The target was a CYTH domain-containing protein from Acidimicrobiia.

Target sequence: MEDRRPGSGRYARLEREQRWVLDSVPTEARPRAEIVDRYLLGTRLRLRRMTSSDGLVLKLGQKVRVEATDPERVMVTSIYLSPEEFDVLATLPAAEIAKSRFVLPWGTGALAVDRFHGRLRGLVLAEIELGADDELLDPPPFARADVTHDDRYSGGELASATASEIAALLQRWI

Starting binder sequence: MTEEEKEKERKIKLMNIRSYLHGIVLAYADIRDNPDMSEEEFKGTVDMMIDFAKKAGENYEELKKL

The two are predicted to dock like this:
Amino acid sequence: MEDRRPGSGRYARLEREQRWVLDSVPTEARPRAEIVDRYLLGTRLRLRRMTSSDGLVLKLGQKVRVEATDPERVMVTSIYLSPEEFDVLATLPAAEIAKSRFVLPWGTGALAVDRFHGRLRGLVLAEIELGADDELLDPPPFARADVTHDDRYSGGELASATASEIAALLQRWI
Amino acid sequence: MTEEEKEKERKIKLMNIRSYLHGIVLAYADIRDNPDMSEEEFKGTVDMMIDFAKKAGENYEELKKL
Repeated sequence: MEDRRPGSGRYARLEREQRWVLDSVPTEARPRAEIVDRYLLGTRLRLRRMTSSDGLVLKLGQKVRVEATDPERVMVTSIYLSPEEFDVLATLPAAEIAKSRFVLPWGTGALAVDRFHGRLRGLVLAEIELGADDELLDPPPFARADVTHDDRYSGGELASATASEIAALLQRWI
Repeated sequence: MTEEEKEKERKIKLMNIRSYLHGIVLAYADIRDNPDMSEEEFKGTVDMMIDFAKKAGENYEELKKL
């Protein structure tokens, strides 16, 4: 019988990513989207509005680690929302992040490069999705640090970080 | 189209309009907050803002038909 717990749903998919902190958006990266994420307090749920040339994405997401000690592998469930559903969920208490997403072709895939706004201003993160069995990639030459295994750089942790925690994150790579 | 279908389409168009307009605001904030932005990045960002403005206008024209 299928286990009916978070991350075990029929539509949950394995995602695997590497992540790096950067000094700046690489000059070859192209603007792709504007993203507002609301991390619903007390949950593993993220409400996303993503605006791009390809249209609008309104989405509720849940991420659950496969193994507690392996943050690069998560089971992701995504539910596309109507405007009404989005607006109802948007009334829930949340910690909010806004970021501009750029894209840079990289190897056989692409880097998503996010420049954060507001209280996270100065933070630039790159991420790349890996296949389940792919070898880890070498860091891009413009990367300052590999933060794949640093939970402080997860979206949920960034959204709830205090001013002193943010200052420490930004100053660390200098 | 039924009235129910029209109402759903109206909500989609309104969400699109407000989202494209908010996207422009965020893109502008990125320009304001990053004065050392390269010329290439600046042009790409402004191009995206103009595209968002166009799409907001297109959604408004469709909304008027509903």

All structures and binding effects described here were predicted by computation, not measured in a laboratory.

## Candidate 1: M15F+E39D+A56I

M15F+E39D+A56I was favored by the calculation and became the baseline. In the binder's first helix, M15 had rested against target L56, L58 and P83. The larger F15 ring kept these contacts and reached F86 and D87, a plausible fit for a largely hydrophobic patch. Binder N16 and Y20 also settled against target L56, while binder K11 lost its salt bridge to E84. Positions 39 and 56, in the second helix, had no lasting target contact before or after. No single change could be credited.

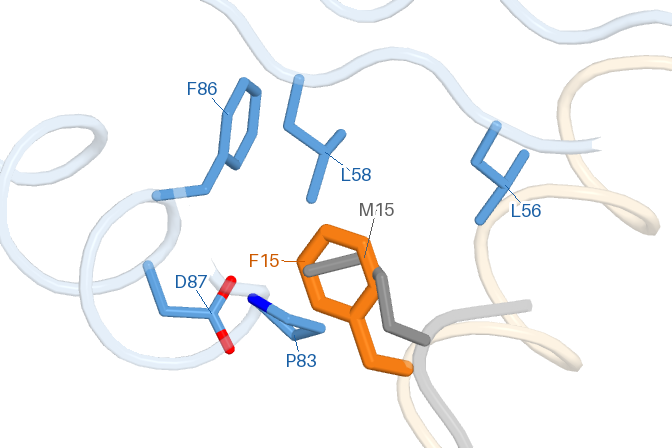
M15F beside target L56, L58, P83, F86 and D87, with the old side chain gray, the new one orange and target residues blue. Here and below, any dashes link polar atoms that lie close in one sampled model; the text counts only contacts that most of the models share.

## Candidate 2: N34E

N34E left the ranking about level and was not kept. In the loop between the binder's helices, N34 had leaned on target R115, and glutamate added a salt bridge to it. Binder D30 already paired with that arginine, which may have limited the value of another acid.

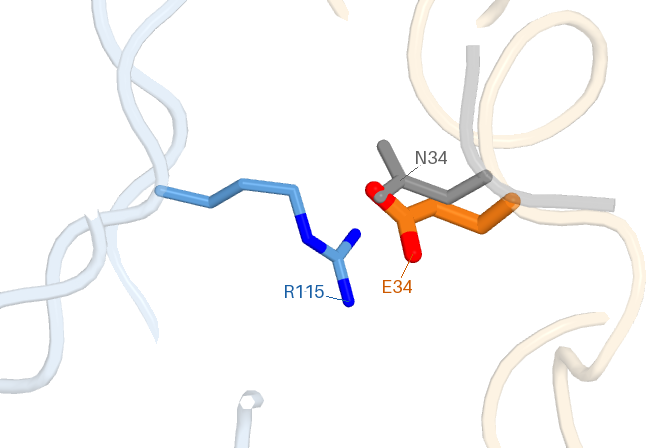
N34E with target R115.

## Candidate 3: F15W+D33Q+M48L

F15W+D33Q+M48L ranked worse and was dropped. W15 retained the phenylalanine's contacts and added a hydrogen bond to target D87. Neutral Q33 traded a salt bridge with target R121 for a hydrogen bond to the G118 backbone, while L48 shifted from target P31 and E34 to R32 and A33. The lost charge pair or altered packing may have outweighed the new bonds.

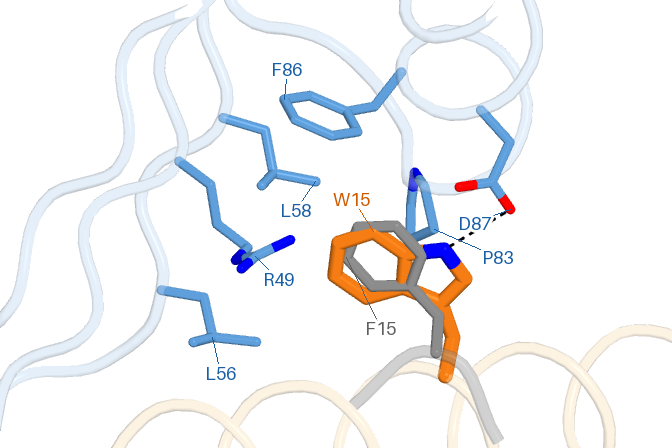
F15W among target L56, L58, P83, F86 and D87.

## Candidate 4: R18K

The calculation was essentially indifferent to R18K, so arginine stayed. Either side chain formed a salt bridge from the first helix to target D87, suggesting that positive charge mattered more here than shape.

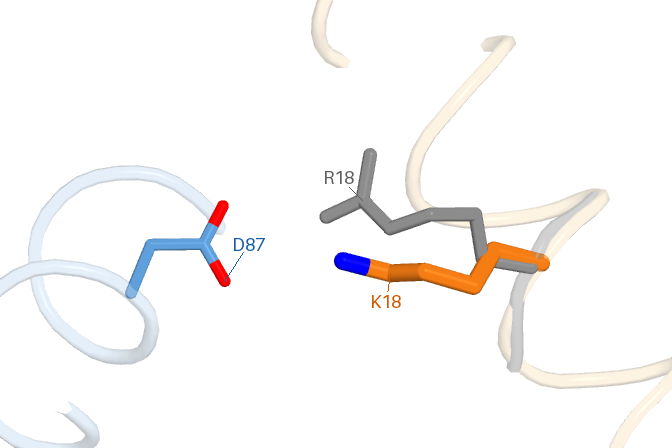
R18K with target D87.

## Candidate 5: E41N

E41N ranked better and was carried into the baseline. In the second helix, E41 had touched target F102 and formed a salt bridge with R115. Asparagine gave up the bridge, stayed against F102 and hydrogen-bonded to the backbone of target P26, T27 and A29. Binder S38 also met T27. An amide can donate hydrogen bonds to backbone carbonyls, which a charged carboxylate cannot, and this probably suited the target loop.

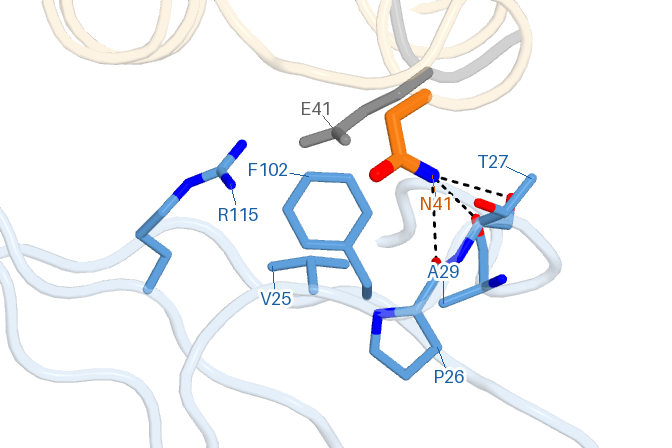
E41N with target P26, T27, A29, F102 and R115.

## Candidate 6: F15Y+Y20W+F52S

F15Y+Y20W+F52S was strongly disfavored by the calculation and rejected. Y15 no longer reached target F86 or D87, and binder R18 lost its bridge to D87. W20 kept the tyrosine's contacts with target T51, G55 and L56. In the second helix, small, polar S52 abandoned the ring's packing against target E34, T51 and S52. Poorer coverage at both 15 and 52 was a plausible cause.

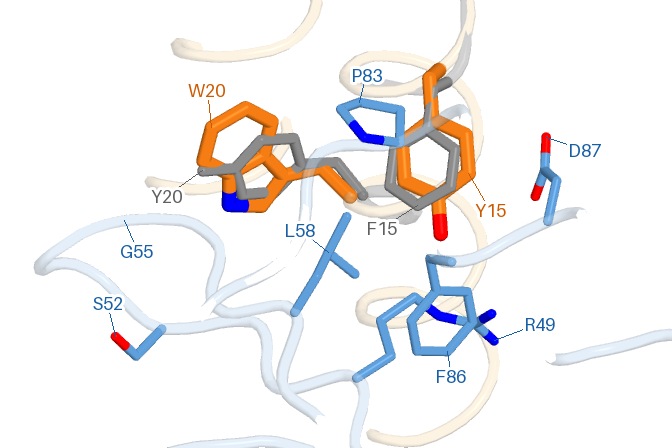
F15Y+Y20W near target S52, G55, L58, P83, F86 and D87.

## Candidate 7: H22D+N41D+T45I

H22D+N41D+T45I ranked below the baseline and was discarded. D22 replaced a hydrogen bond to target R49 with a salt bridge, and I45 lay against target P31 and F102, which threonine had only grazed. D41, however, lost the asparagine's backbone hydrogen bonds and its contact with F102. That was the likeliest cost, since aspartate has a similar shape but lacks the donor group.

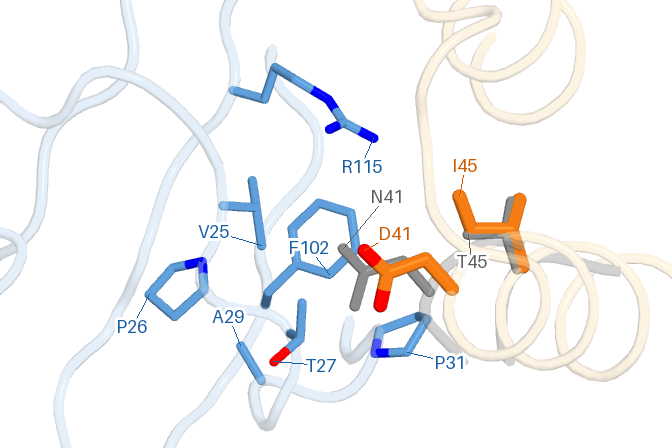
N41D+T45I near target P26, T27, A29, P31 and F102.

## Candidate 8: F15M

The reversion F15M ranked about the same, and F15 remained. Methionine held target L56, L58 and P83 but not F86 or D87. Binder N16 and Y20 left L56, while K11 regained its bridge to target E84. The ring's wider reach thus brought no clear advantage in this baseline, leaving the source of the first candidate's gain uncertain.

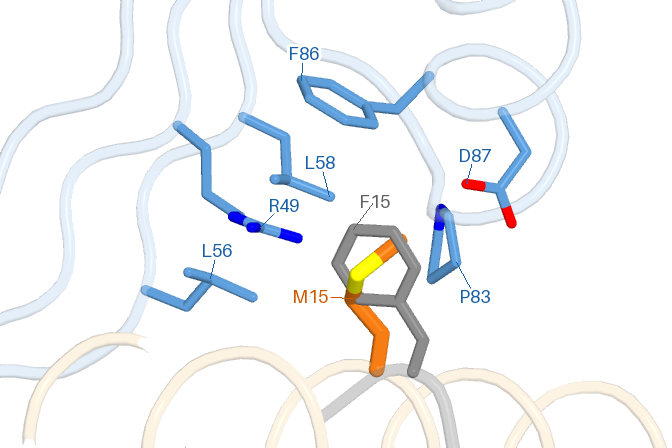
F15M among target L56, L58, P83, F86 and D87.

## Candidate 9: K8E

K8E was neither favored nor disfavored and was not adopted. Binder K8, early in the first helix, had scarcely reached target E84. Glutamate put like charges close together, but this peripheral site apparently tolerated them.

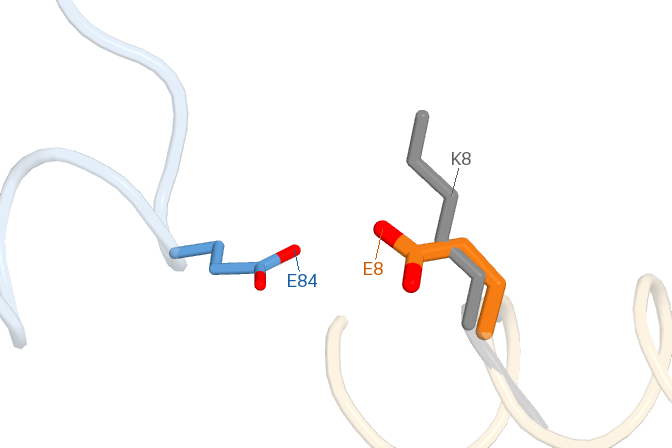
K8E with target E84.

## Candidate 10: H22D

H22D alone made no appreciable difference, so histidine was retained. The hydrogen bond to target R49 again became a salt bridge, perhaps offset by binder R18 now lying near that same positive residue. This pointed to N41D or T45I as the source of candidate 7's decline.

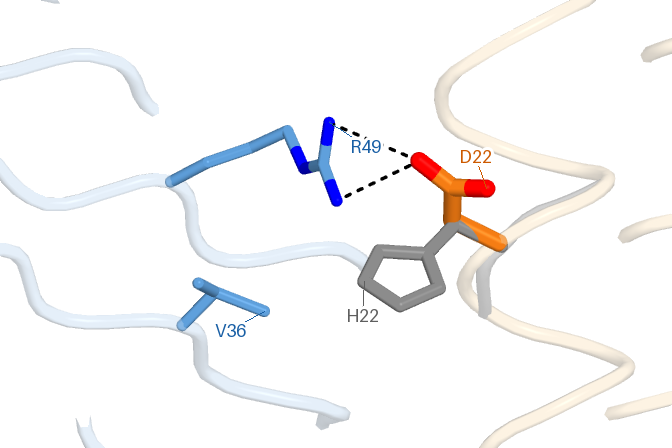
H22D with target V36 and R49.

## Candidate 11: L26M+R32P+E40R

L26M+R32P+E40R ranked far worse and was rejected. M26 extended the leucine's contacts with target E34 and A98 to I35, V36 and K99. P32 removed a positive charge near target R121, but proline lacks a backbone NH and may have disturbed the first helix; neighboring D33 stopped packing against R121. R40 gave up the glutamate's contact with target T27 and approached the like-charged target R30. Helix distortion and repulsion were both possible explanations.

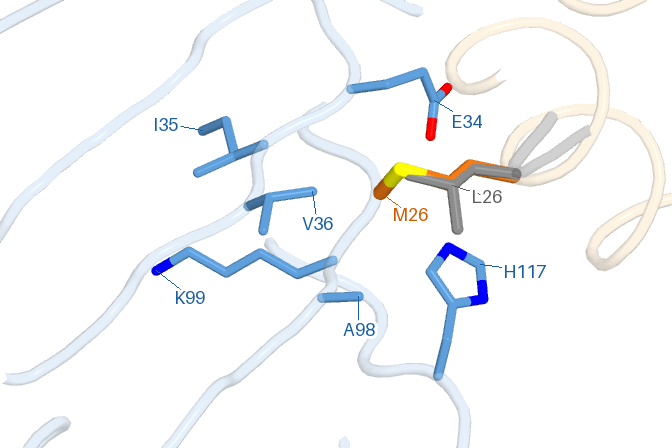
L26M with target E34, I35, V36, A98 and K99.

## Candidate 12: M37V

M37V was disfavored by the calculation and dropped. Both side chains merely brushed target R115 from the binder's loop, but binder N41 lost its hydrogen bond to the target P26 backbone. The change may have acted indirectly, through the loop's positioning of the second helix.

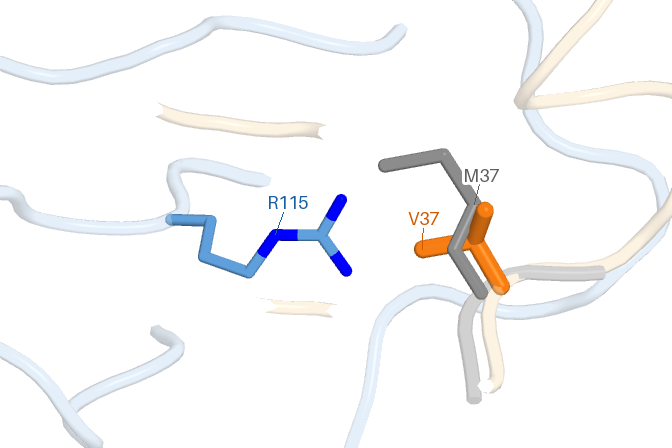
M37V with target R115.

## Candidate 13: K55L

K55L ranked level with the baseline and was not kept. Leucine, in the second helix, lay against target S53, which lysine had hardly touched. A small polar serine probably offered little hydrophobic surface to bury.

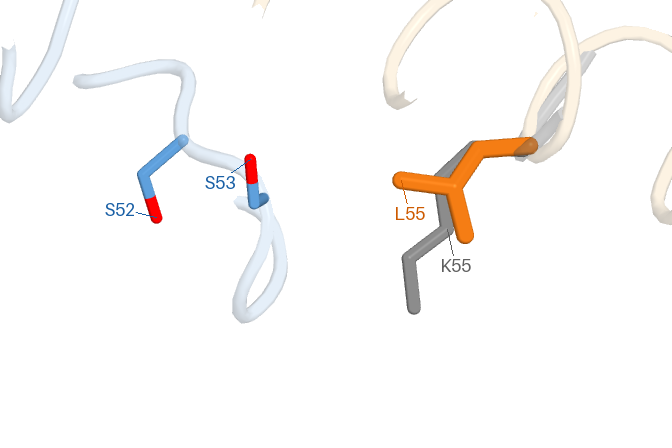
K55L with target S52 and S53.

## Candidate 14: F15Y+Y20F+F52Y

The calculation strongly disfavored F15Y+Y20F+F52Y, and the baseline stood. Y15 lost target F86, and both F20 and binder N16 lost target L56. Y52 kept the phenylalanine's contacts and added a hydrogen bond to the target T51 backbone. Both Y15 candidates had now fared badly, suggesting that its hydroxyl suited the hydrophobic patch poorly, although both also altered positions 20 and 52.

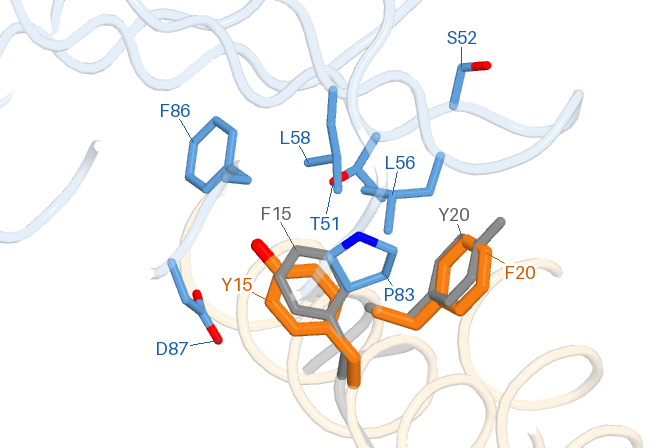
F15Y+Y20F near target T51, L56, L58, P83, F86 and D87.

## Candidate 15: M37L+D51E+N59E

M37L+D51E+N59E ranked worse and was set aside. Like methionine, L37 only skimmed target R115, and position 59 stayed clear of the target. The longer E51 still touched target S53 but lost the aspartate's hydrogen bond to it. Either that loss or the replacement of M37 could have contributed.

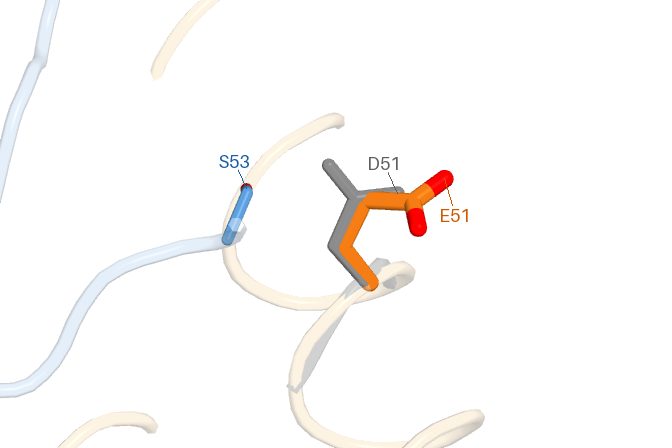
D51E with target S53.

## Candidate 16: F15L+G23S+N41Q

F15L+G23S+N41Q ranked about the same and was not adopted. L15 left target L56, L58 and F86, sitting against P83, E84 and D87. S23 hydrogen-bonded to target T51, where glycine had only grazed target E34. Q41 preserved backbone bonds to target P26 and A29, though not T27, consistent with an amide suiting this site. Gains and losses may have canceled.

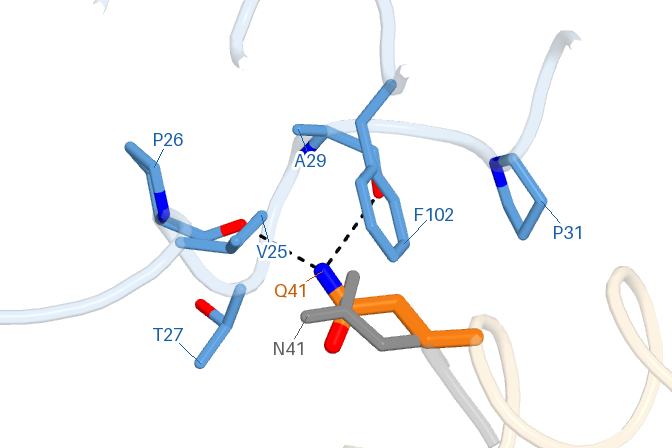
N41Q with target P26, T27, A29 and F102.

## What the target wants from a binder

The best design was candidate 5, carrying M15F+E39D+A56I+E41N. It ranked far better than the start, with a confidently predicted interface.

Final binder sequence: MTEEEKEKERKIKLFNIRSYLHGIVLAYADIRDNPDMSDENFKGTVDMMIDFAKKIGENYEELKKL

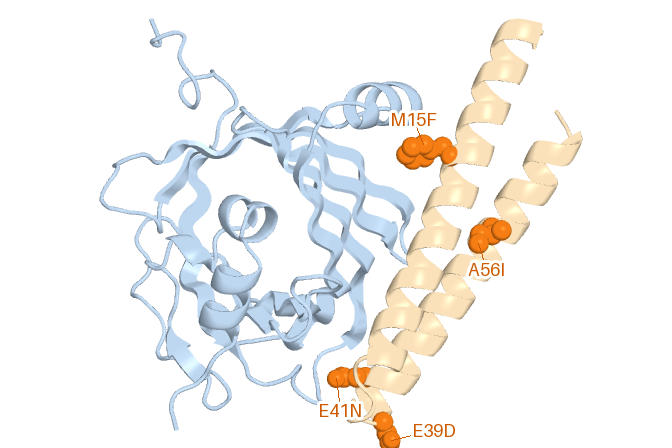
The final complex, with the target pale blue, the binder pale orange and side chains differing from the start as orange spheres.

The predictions most clearly favored a neutral amide at binder position 41, facing the backbone of target P26, T27 and A29. Asparagine ranked better than glutamate, and glutamine was tolerated alongside other changes. At position 15, phenylalanine and methionine served comparably against target L56, L58 and P83. The best design also used aromatic Y20 and F52 around target T51, with hydrophobic L26 and M48 beside target E34.

Its polar contacts came from a positive side chain at 18 for target D87, acidic D30 and D33 for target R115 and R121, and hydrogen bonds from H22 to target R49 and D51 to target S53. Extra salt bridges from positions 22 and 34 brought no predicted gain.

The predictions argued against replacing M37 with valine, despite its slight target contact. Other changes to avoid, with less certainty because they appeared only in combinations, included tyrosine or tryptophan at 15, proline at 32, arginine at 40, aspartate at 41 and serine at 52.